A methionine, set on a helix beside a histidine, a threonine and a phenylalanine, marked the site on this target, a SnoaL-like domain-containing protein from Alphaproteobacteria. Strands bearing tyrosines and a proline-rich tail lay nearby. All structures and changes in binding described here came from computation, and none was measured at the bench.

Target sequence: MAVPTEDEIRHFLHEQIELWNAGKREEQTALYRRFAAKELVIEYVGQPVGDGWRTFEHMWDTFGGKVRVEVDLMLVNGSEGACHHRNLRLASGVVNPSIETYRFEEGRLFIRYFYVPTPVQ

Starting minibinder, 94 residues: MSEFEDYSKLDEEELKKKLLDVAENPSVAPFVFSILSSKKKITKEDLIEFLELYDKIVEEYKEIAKENGGKVSRREARKLLRRLRELQDKILNK

In silico complex, binder last:
């Protein structure tokens, strides 16, 4: 896929959350494959970066169907996006905020999660 | 003291599943995902050591809370999590 336009990036950012909240793992994986066919990098800021697709699968294995994401802010500029999310744990009602940045290249997607949970969550 | 699980009886895949269960704790999830997604060789012993430390930290957290009216200060909780970071660094930088 060529470098996405801003409209394509807005679509990705909205659709990924809708698919996540709907529990549509296969559809969300397909969406990510369209934008990250060559490479997916997922970084939790402050942690070493591993294999992006393994991280993607572990997030589904652990949180899929258990966390609802509410989008508070979504900004797109060129080939980059930034989001502020509230991540609601359905069983406990605990909300964890995150800020996420997205950088799109031709067939490559680089995601950074700014996630600093309080130690007493 | 509560009973600890004997992780030495589990195979590697069972241990990885146990780490993913631990990852449901949001404070710990980034550590688990970083270990399990690492391109470096992660041994069965590494997984066991992480799980045993986590179980010990949970028990220490409970004891601190018991001694302090059900509360654990931000400083005390951060001190416990630093031990997981140190072990993660050892595992990923060996």
């Amino acid at each position: 896929m060529a470098v996405p336009t801003e409209d394509e990036i807005r679509h990705f950012l909205h659709e990924q959350i809708e698919l996540w909240n709907a529990g549509k793992r296969e559809e969300q994986t397909a969406l990510y494959r369209r934008f990250a066919a060559k490479e997916l990098v997922i970084e939790y800021v402050g942690q070493p970066v591993g294999d992006g697709w393994r991280t993607f699968e572990h997030m589904w294995d652990t949180f899929g169907g258990k966390v609802r994401v509410e989008v508070d802010l979504m900004l797109v500029n060129g080939s980059e996006g930034a989001c502020h999310h509230r991540n609601l744990r359905l069983a406990s009602g605990v909300v964890n905020p995150s800020i996420e940045t997205y950088r799109f290249e031709e067939g490559r997607l680089f995601i950074r999660y700014f996630y600093v949970p309080t130690p007493v969550q | 003291m509560s009973e600890f699980e004997d992780y030495s009886k589990l195979d590697e895949e069972e241990l990885k599943k146990k780490l993913l269960d631990v990852a449901e704790n949001p404070s710990v999830a980034p550590f688990v995902f970083s270990i399990l997604s690492s391109k470096k060789k992660i041994t069965k012993e590494d997984l066991i050591e992480f799980l045993e430390l986590y179980d010990k930290i949970v028990e220490e957290y409970k004891e601190i809370a018991k001694e302090n009216g059900g509360k654990v200060s931000r400083r005390e909780a951060r001190k416990l999590l630093r031990r997981l970071r140190e072990l993660q660094d050892k595992i990923l930088n060996k």

In the starting design, the binder's second helix laid Phe33 against the target's Tyr44, His58, Met59, Thr62 and Phe63. Glu24 on the first helix formed a salt bridge with target Lys66, and Gln88 on the fourth hydrogen-bonded to target Gln47. Each variant was made from and compared with the best design so far, called the baseline. All mutations were in the binder.

## Variant 1: positions 78, 85 and 88

Mutating arginine 78 to glutamine, arginine 85 to glutamate and glutamine 88 to phenylalanine was predicted to impair binding severely. The binder could no longer be placed reliably. Of these fourth-helix residues, only Gln88 had made a steady contact, a hydrogen bond to target Gln47 that a phenylalanine side chain cannot form, though its share of the loss was not isolated.

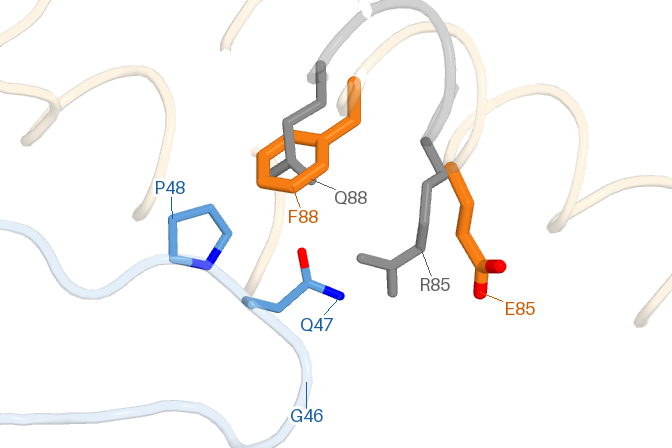
Glutamine 88 to phenylalanine and arginine 85 to glutamate, with old side chains gray, new ones orange, and target Gly46, Gln47 and Pro48 blue. These views use one predicted model apiece and draw its polar contacts as dashes; some don't hold up in repeat predictions, and the text doesn't count them.

## Variant 2: positions 25, 85 and 88

With asparagine 25 to threonine, arginine 85 to glutamate and glutamine 88 to arginine, the design came out ahead in the prediction and became the baseline. Arg88 kept the hydrogen bond to target Gln47 and also rested against Pro48, as a long side chain with a polar tip can. Thr25 and Glu85 only grazed the target, and binder Ser34 lost its bond to the Pro48 backbone. No single mutation could be credited.

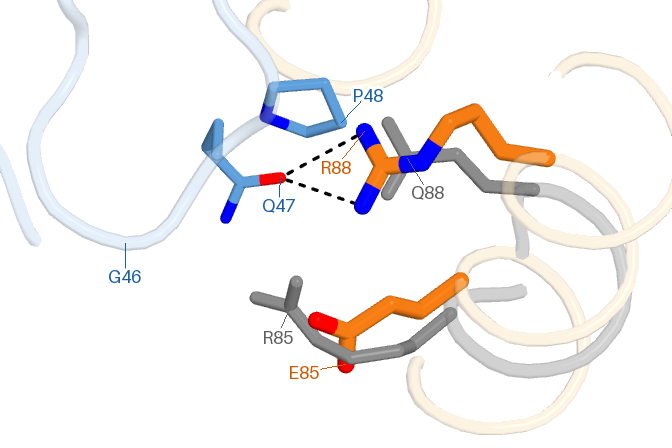
Glutamine 88 to arginine and arginine 85 to glutamate, beside target Gly46, Gln47 and Pro48.

## Variant 3: position 24

Glutamate 24 to lysine was predicted to bind far worse. The glutamate had lain against target Thr62 and paired with Lys66, whereas the variant had no dependable binding arrangement. Reversing the charge probably turned an attraction into a repulsion.

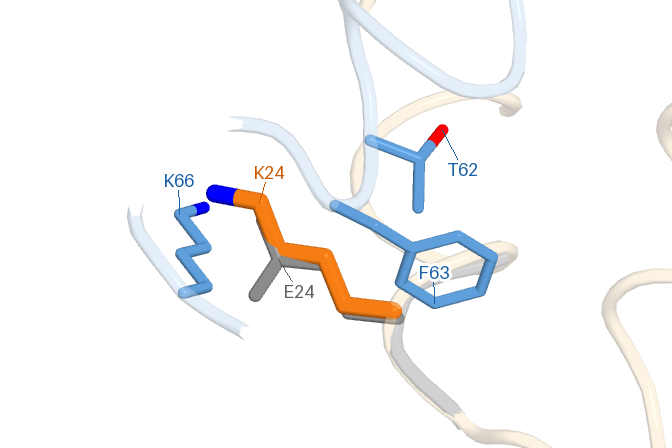
Glutamate 24 to lysine, overlaid on the baseline pose, with target Thr62, Phe63 and Lys66.

## Variant 4: position 33

Phenylalanine 33 to tryptophan fell far behind in the prediction. The larger ring met the same target residues, Tyr44, His58, Met59, Thr62 and Phe63, and added a hydrogen bond to Thr62. These contacts did not explain the loss.

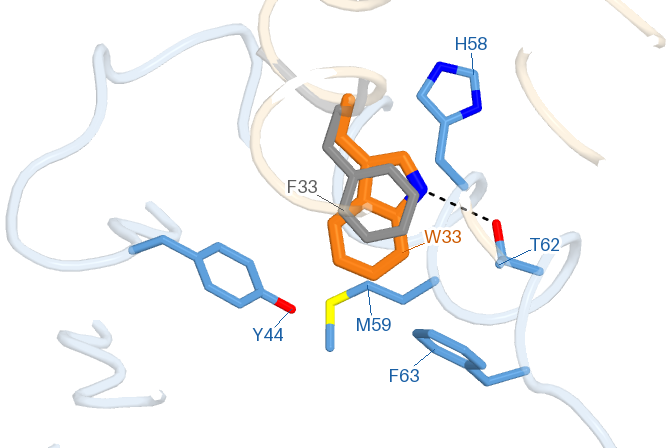
Phenylalanine 33 to tryptophan, among target Tyr44, His58, Met59, Thr62 and Phe63.

## Variant 5: position 27

Changing serine 27 to arginine was predicted to impair binding. The serine, early in the second helix, had sat against target Pro119. Arginine merely brushed the tail from Pro117 to Pro119, and binder Leu81 lost its contact with Pro119, suggesting that a long side chain disturbed the tail's fit.

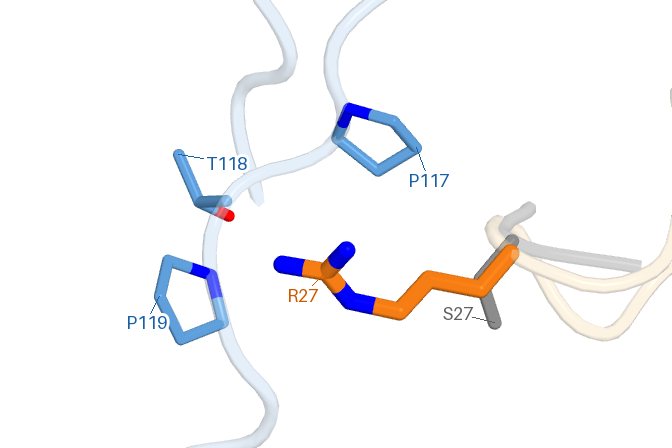
Serine 27 to arginine, near target Pro117, Thr118 and Pro119.

## Variant 6: positions 8, 33 and 37

The combination of serine 8 to threonine, phenylalanine 33 to tryptophan and serine 37 to aspartate was predicted to bind better and was carried forward. Position 37 exchanged hydrogen bonds with target Asp51 and Thr55 for a salt bridge to Arg54 and a hydrogen bond to His58. Trp33 again bonded to target Thr62, while position 8 made no lasting contact. Elsewhere, binder Glu24 gained a salt bridge to target Arg89, Leu36 left target His58, and Arg88 lost its bond to target Gln47.

Since tryptophan alone had fared so poorly, its effect evidently depended on its companions. Asp37, a helical turn away and sharing target His58, was the likelier partner.

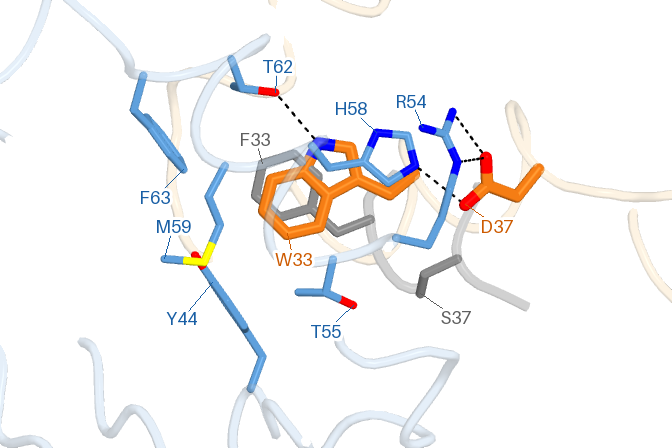
Phenylalanine 33 to tryptophan and serine 37 to aspartate, with target residues including Arg54, His58 and Thr62.

## Variant 7: positions 26, 31 and 81

Proline 26 to glutamate, phenylalanine 31 to tyrosine and leucine 81 to alanine together came out behind in the prediction. Glu26 and Tyr31 gained hydrogen bonds to target Tyr113 and Gln47, respectively. However, Ala81 scarcely reached the target's tail, where leucine had covered Pro117 to Pro119, and Glu24 lost its salt bridge to target Arg89. The lost packing may have outweighed the new bonds.

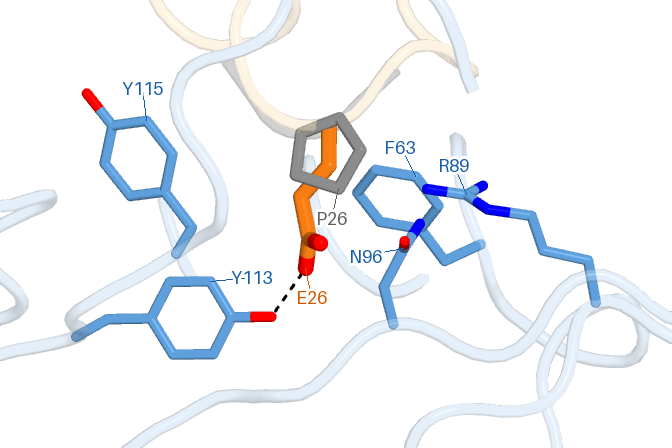
Proline 26 to glutamate, near target Phe63, Arg89, Tyr113 and Tyr115.

## Variant 8: position 33

Tryptophan 33 to histidine was predicted to impair binding greatly, and no convincing complex emerged. Histidine, although aromatic and able to hydrogen-bond, is smaller and more polar, and probably could not cover the target patch around Met59 and Phe63.

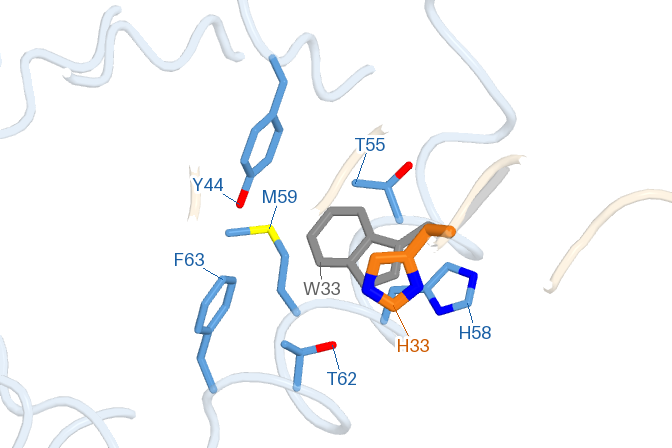
Tryptophan 33 to histidine, overlaid on the baseline pose, with target Tyr44, His58, Met59, Thr62 and Phe63.

## Variant 9: position 25

Much worse binding was predicted for threonine 25 to aspartate. This loop residue still lay against target Pro119 and Val120 and added a hydrogen bond to the Val120 backbone. Surrounding contacts shifted: the binder gained packing against target Thr118 and Gln121, but its Tyr54 lost a bond to the Pro119 backbone, and its Ser27 and Asp37 lost packing against target Tyr115 and Arg54. A charge beside this largely nonpolar tail may have seated it less favorably.

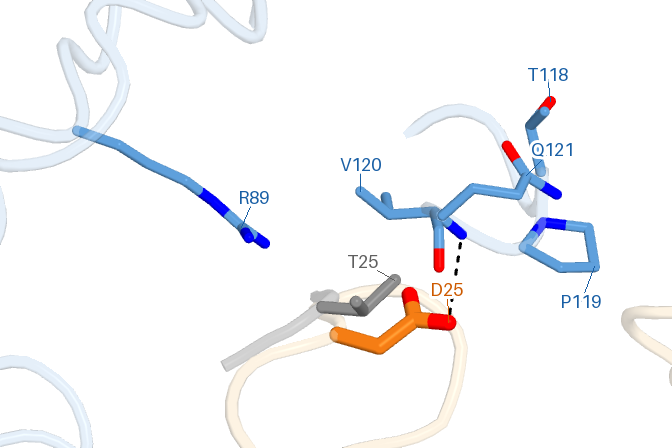
Threonine 25 to aspartate, with target Arg89 and Thr118 to Gln121.

## Variant 10: positions 33, 37 and 86

Returning tryptophan 33 to phenylalanine and aspartate 37 to serine, while changing glutamate 86 to lysine, left the design far behind in the prediction. Phe33 lacked the bond to target Thr62 and the contact with Phe63, and Ser37 touched target Arg54 without a salt bridge or a bond to His58. Position 86 had no steady contact in either form, so the reversions were the more plausible cause.

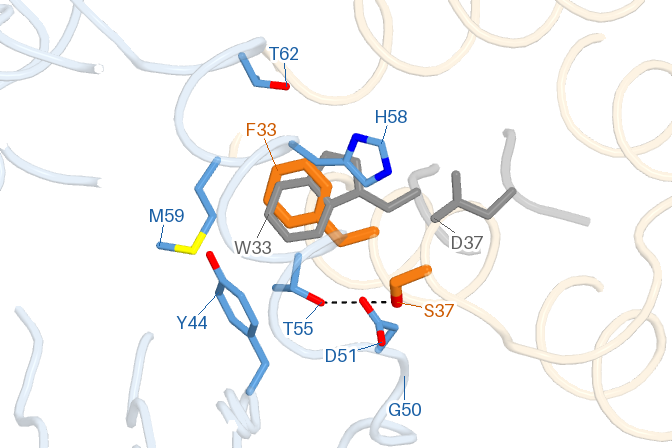
Tryptophan 33 to phenylalanine and aspartate 37 to serine, near target Tyr44, Thr55, His58, Met59 and Thr62.

## Variant 11: positions 23, 31 and 37

Alanine 23 to phenylalanine, phenylalanine 31 to glycine and aspartate 37 to methionine were jointly predicted to impair binding sharply. The binder's placement became uncertain. Methionine removed the charge facing target Arg54, glycine removed a ring from target Gln47 and may have loosened the helix, and Phe23 added bulk near target Thr62 and Phe63. Any of these could have contributed.

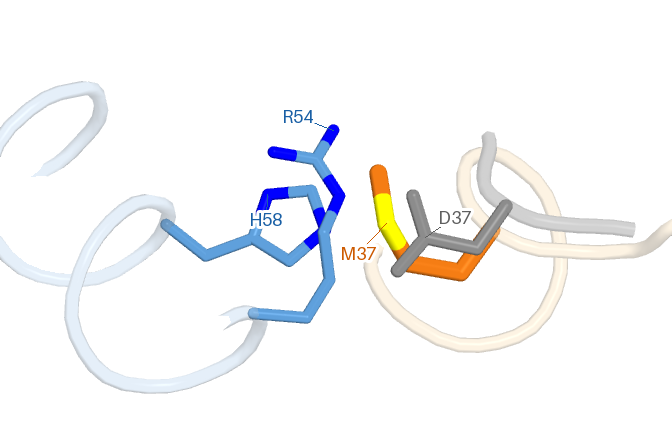
Aspartate 37 to methionine, overlaid on the baseline pose, with target Arg54 and His58.

## Variant 12: positions 27, 37 and 61

A variant carrying serine 27 to glutamine, aspartate 37 to serine and tyrosine 61 to tryptophan was predicted to bind far worse, with no well-defined complex. Ser27 had hydrogen-bonded to the target backbone at Val116 and Thr118, and Tyr61, on the third helix, had supported target Pro119 and Val120. Enlarging both may have crowded the tail, while Ser37 offered no charge to target Arg54.

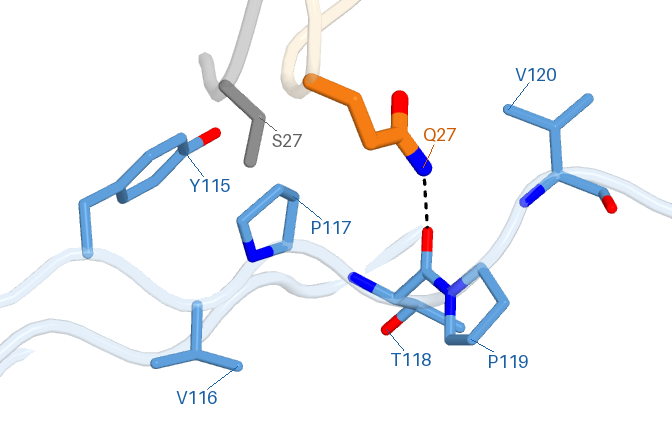
Serine 27 to glutamine, alongside target Tyr115 to Val120.

## Variant 13: positions 31, 54 and 88

Phenylalanine 31 to alanine, tyrosine 54 to phenylalanine and arginine 88 to leucine left predicted binding essentially unchanged, and the baseline stood. Ala31 only skimmed target Gln47, Phe54 lacked the hydroxyl for bonding to target Pro119, and Leu88 made no stable contact. New backbone hydrogen bonds from binder Pro26 and Ser27 to Gln47 may have compensated, or the lost contacts may have mattered little.

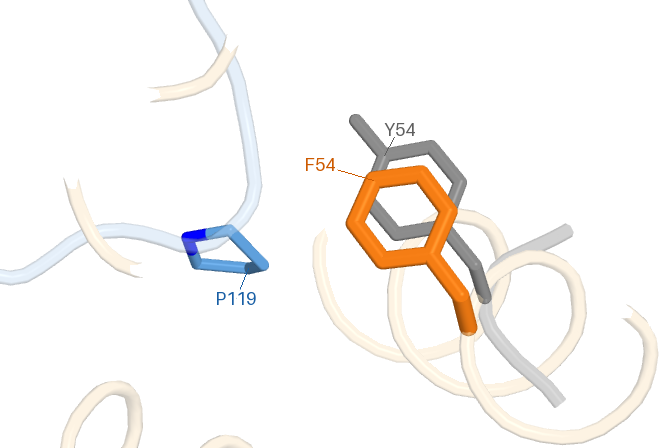
Tyrosine 54 to phenylalanine, beside target Pro119.

## Variant 14: positions 20, 37 and 81

Leucine 20 to phenylalanine, aspartate 37 to asparagine and leucine 81 to tryptophan came out far behind in the prediction, which could not position the binder with confidence. Asparagine resembles aspartate but cannot form the salt bridge with target Arg54. Larger rings near target Thr62 and the tail could also have interfered, and these effects were not separated.

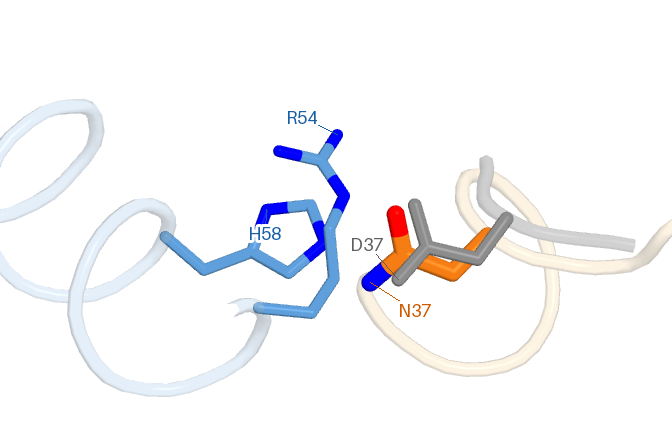
Aspartate 37 to asparagine, overlaid on the baseline pose, with target Arg54 and His58.

## Variant 15: position 26

Proline 26 to glutamine was predicted to improve binding and entered the baseline. Proline had only grazed the target's aromatic residues, whereas glutamine hydrogen-bonded to Tyr113 and lay against both Tyr113 and Tyr115. Binder Ala29 met target Phe63 and Arg88 regained its bond to target Gln47, although Glu24 lost its salt bridge to target Arg89.

A longer, polar side chain apparently suited these tyrosines. Glutamate had also reached Tyr113 in variant 7, where its charge or the accompanying mutations may have cancelled the benefit.

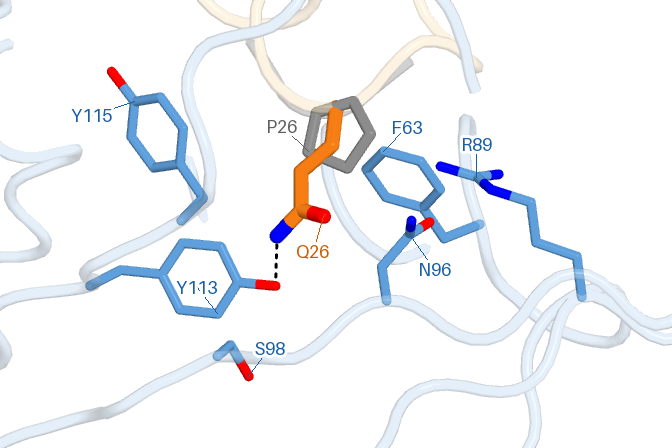
Proline 26 to glutamine, near target Phe63, Arg89, Tyr113 and Tyr115.

## Variant 16: position 33

With tryptophan 33 to methionine, the design was predicted to bind much worse and had no trustworthy pose. Methionine is hydrophobic but lacks both the broad ring and the donor for target Thr62, suggesting that hydrophobicity alone was insufficient.

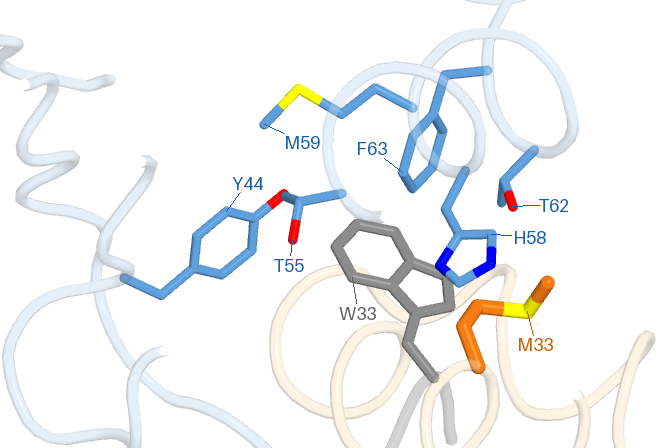
Tryptophan 33 to methionine, among target Tyr44, His58, Met59, Thr62 and Phe63.

## Variant 17: position 24

Glutamate 24 to methionine was predicted to impair binding heavily, leaving the complex unresolved. Methionine kept a similar reach but could not form a salt bridge with target Lys66. Together with the lysine variant, this implied that the negative charge itself mattered.

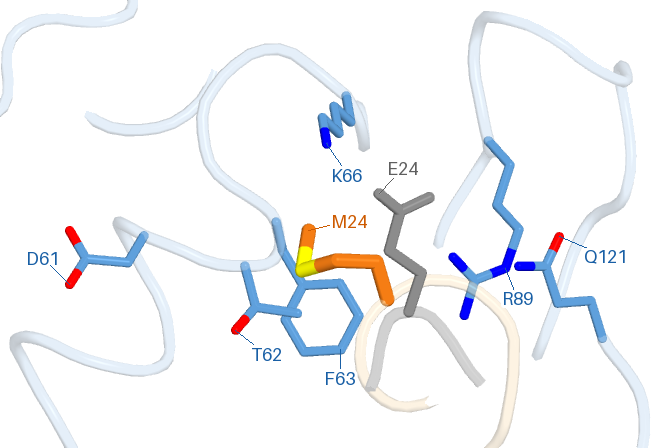
Glutamate 24 to methionine, overlaid on the baseline pose, near target Thr62, Lys66 and Arg89.

## Variant 18: positions 33, 77 and 88

The prediction put tryptophan 33 to threonine, alanine 77 to serine and arginine 88 to serine far behind the baseline, without a reliable placement. Ala77 had only brushed the target's tail, and Arg88 had bonded to target Gln47. Given the single mutations at position 33, losing the large ring was probably the main cause.

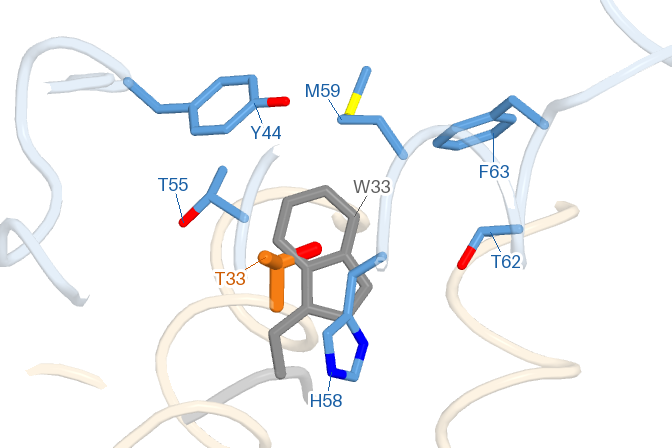
Tryptophan 33 to threonine, among target Tyr44, His58, Met59, Thr62 and Phe63.

## The design and its site

Variant 15 was the best overall, predicted to bind far better than the start, with a confidently modelled interface. It carried Thr25, Glu85 and Arg88 from variant 2, Thr8, Trp33 and Asp37 from variant 6, and its own Gln26.

Final sequence: MSEFEDYTKLDEEELKKKLLDVAETQSVAPFVWSILDSKKKITKEDLIEFLELYDKIVEEYKEIAKENGGKVSRREARKLLRRLEELRDKILNK

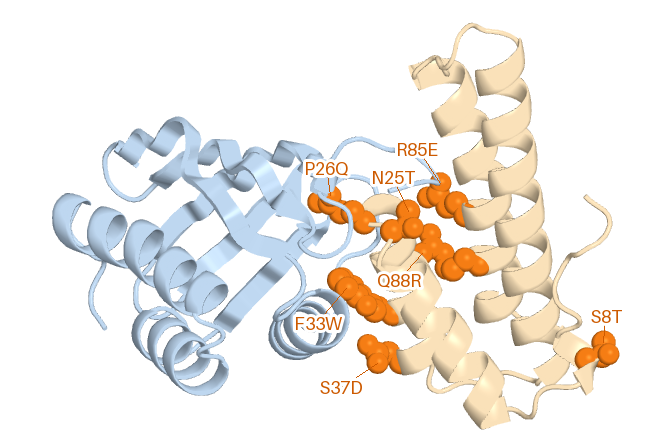
The final complex, with the target pale blue, the binder pale orange and side chains that differ from the start as orange spheres.

The predictions favored a large aromatic residue at binder position 33, covering target Tyr44, His58, Met59, Thr62 and Phe63, flanked by two acids: Glu24 for target Lys66 and Asp37 for target Arg54 and His58. Tryptophan was favored only in designs that also held Asp37. Glutamine at 26 suited target Tyr113 and Tyr115. The target's tail appeared best served by a small hydrogen-bonding residue at 27, an uncharged threonine at 25 and a leucine at 81, while positions 31, 54 and 88 tolerated a joint change.

The predictions argued against removing either acid, replacing the ring at 33 with a smaller polar or flexible side chain, enlarging position 27 or placing aspartate at 25. An added hydrogen bond was not enough to recommend a mutation, since several variants gained one and were still predicted to bind worse.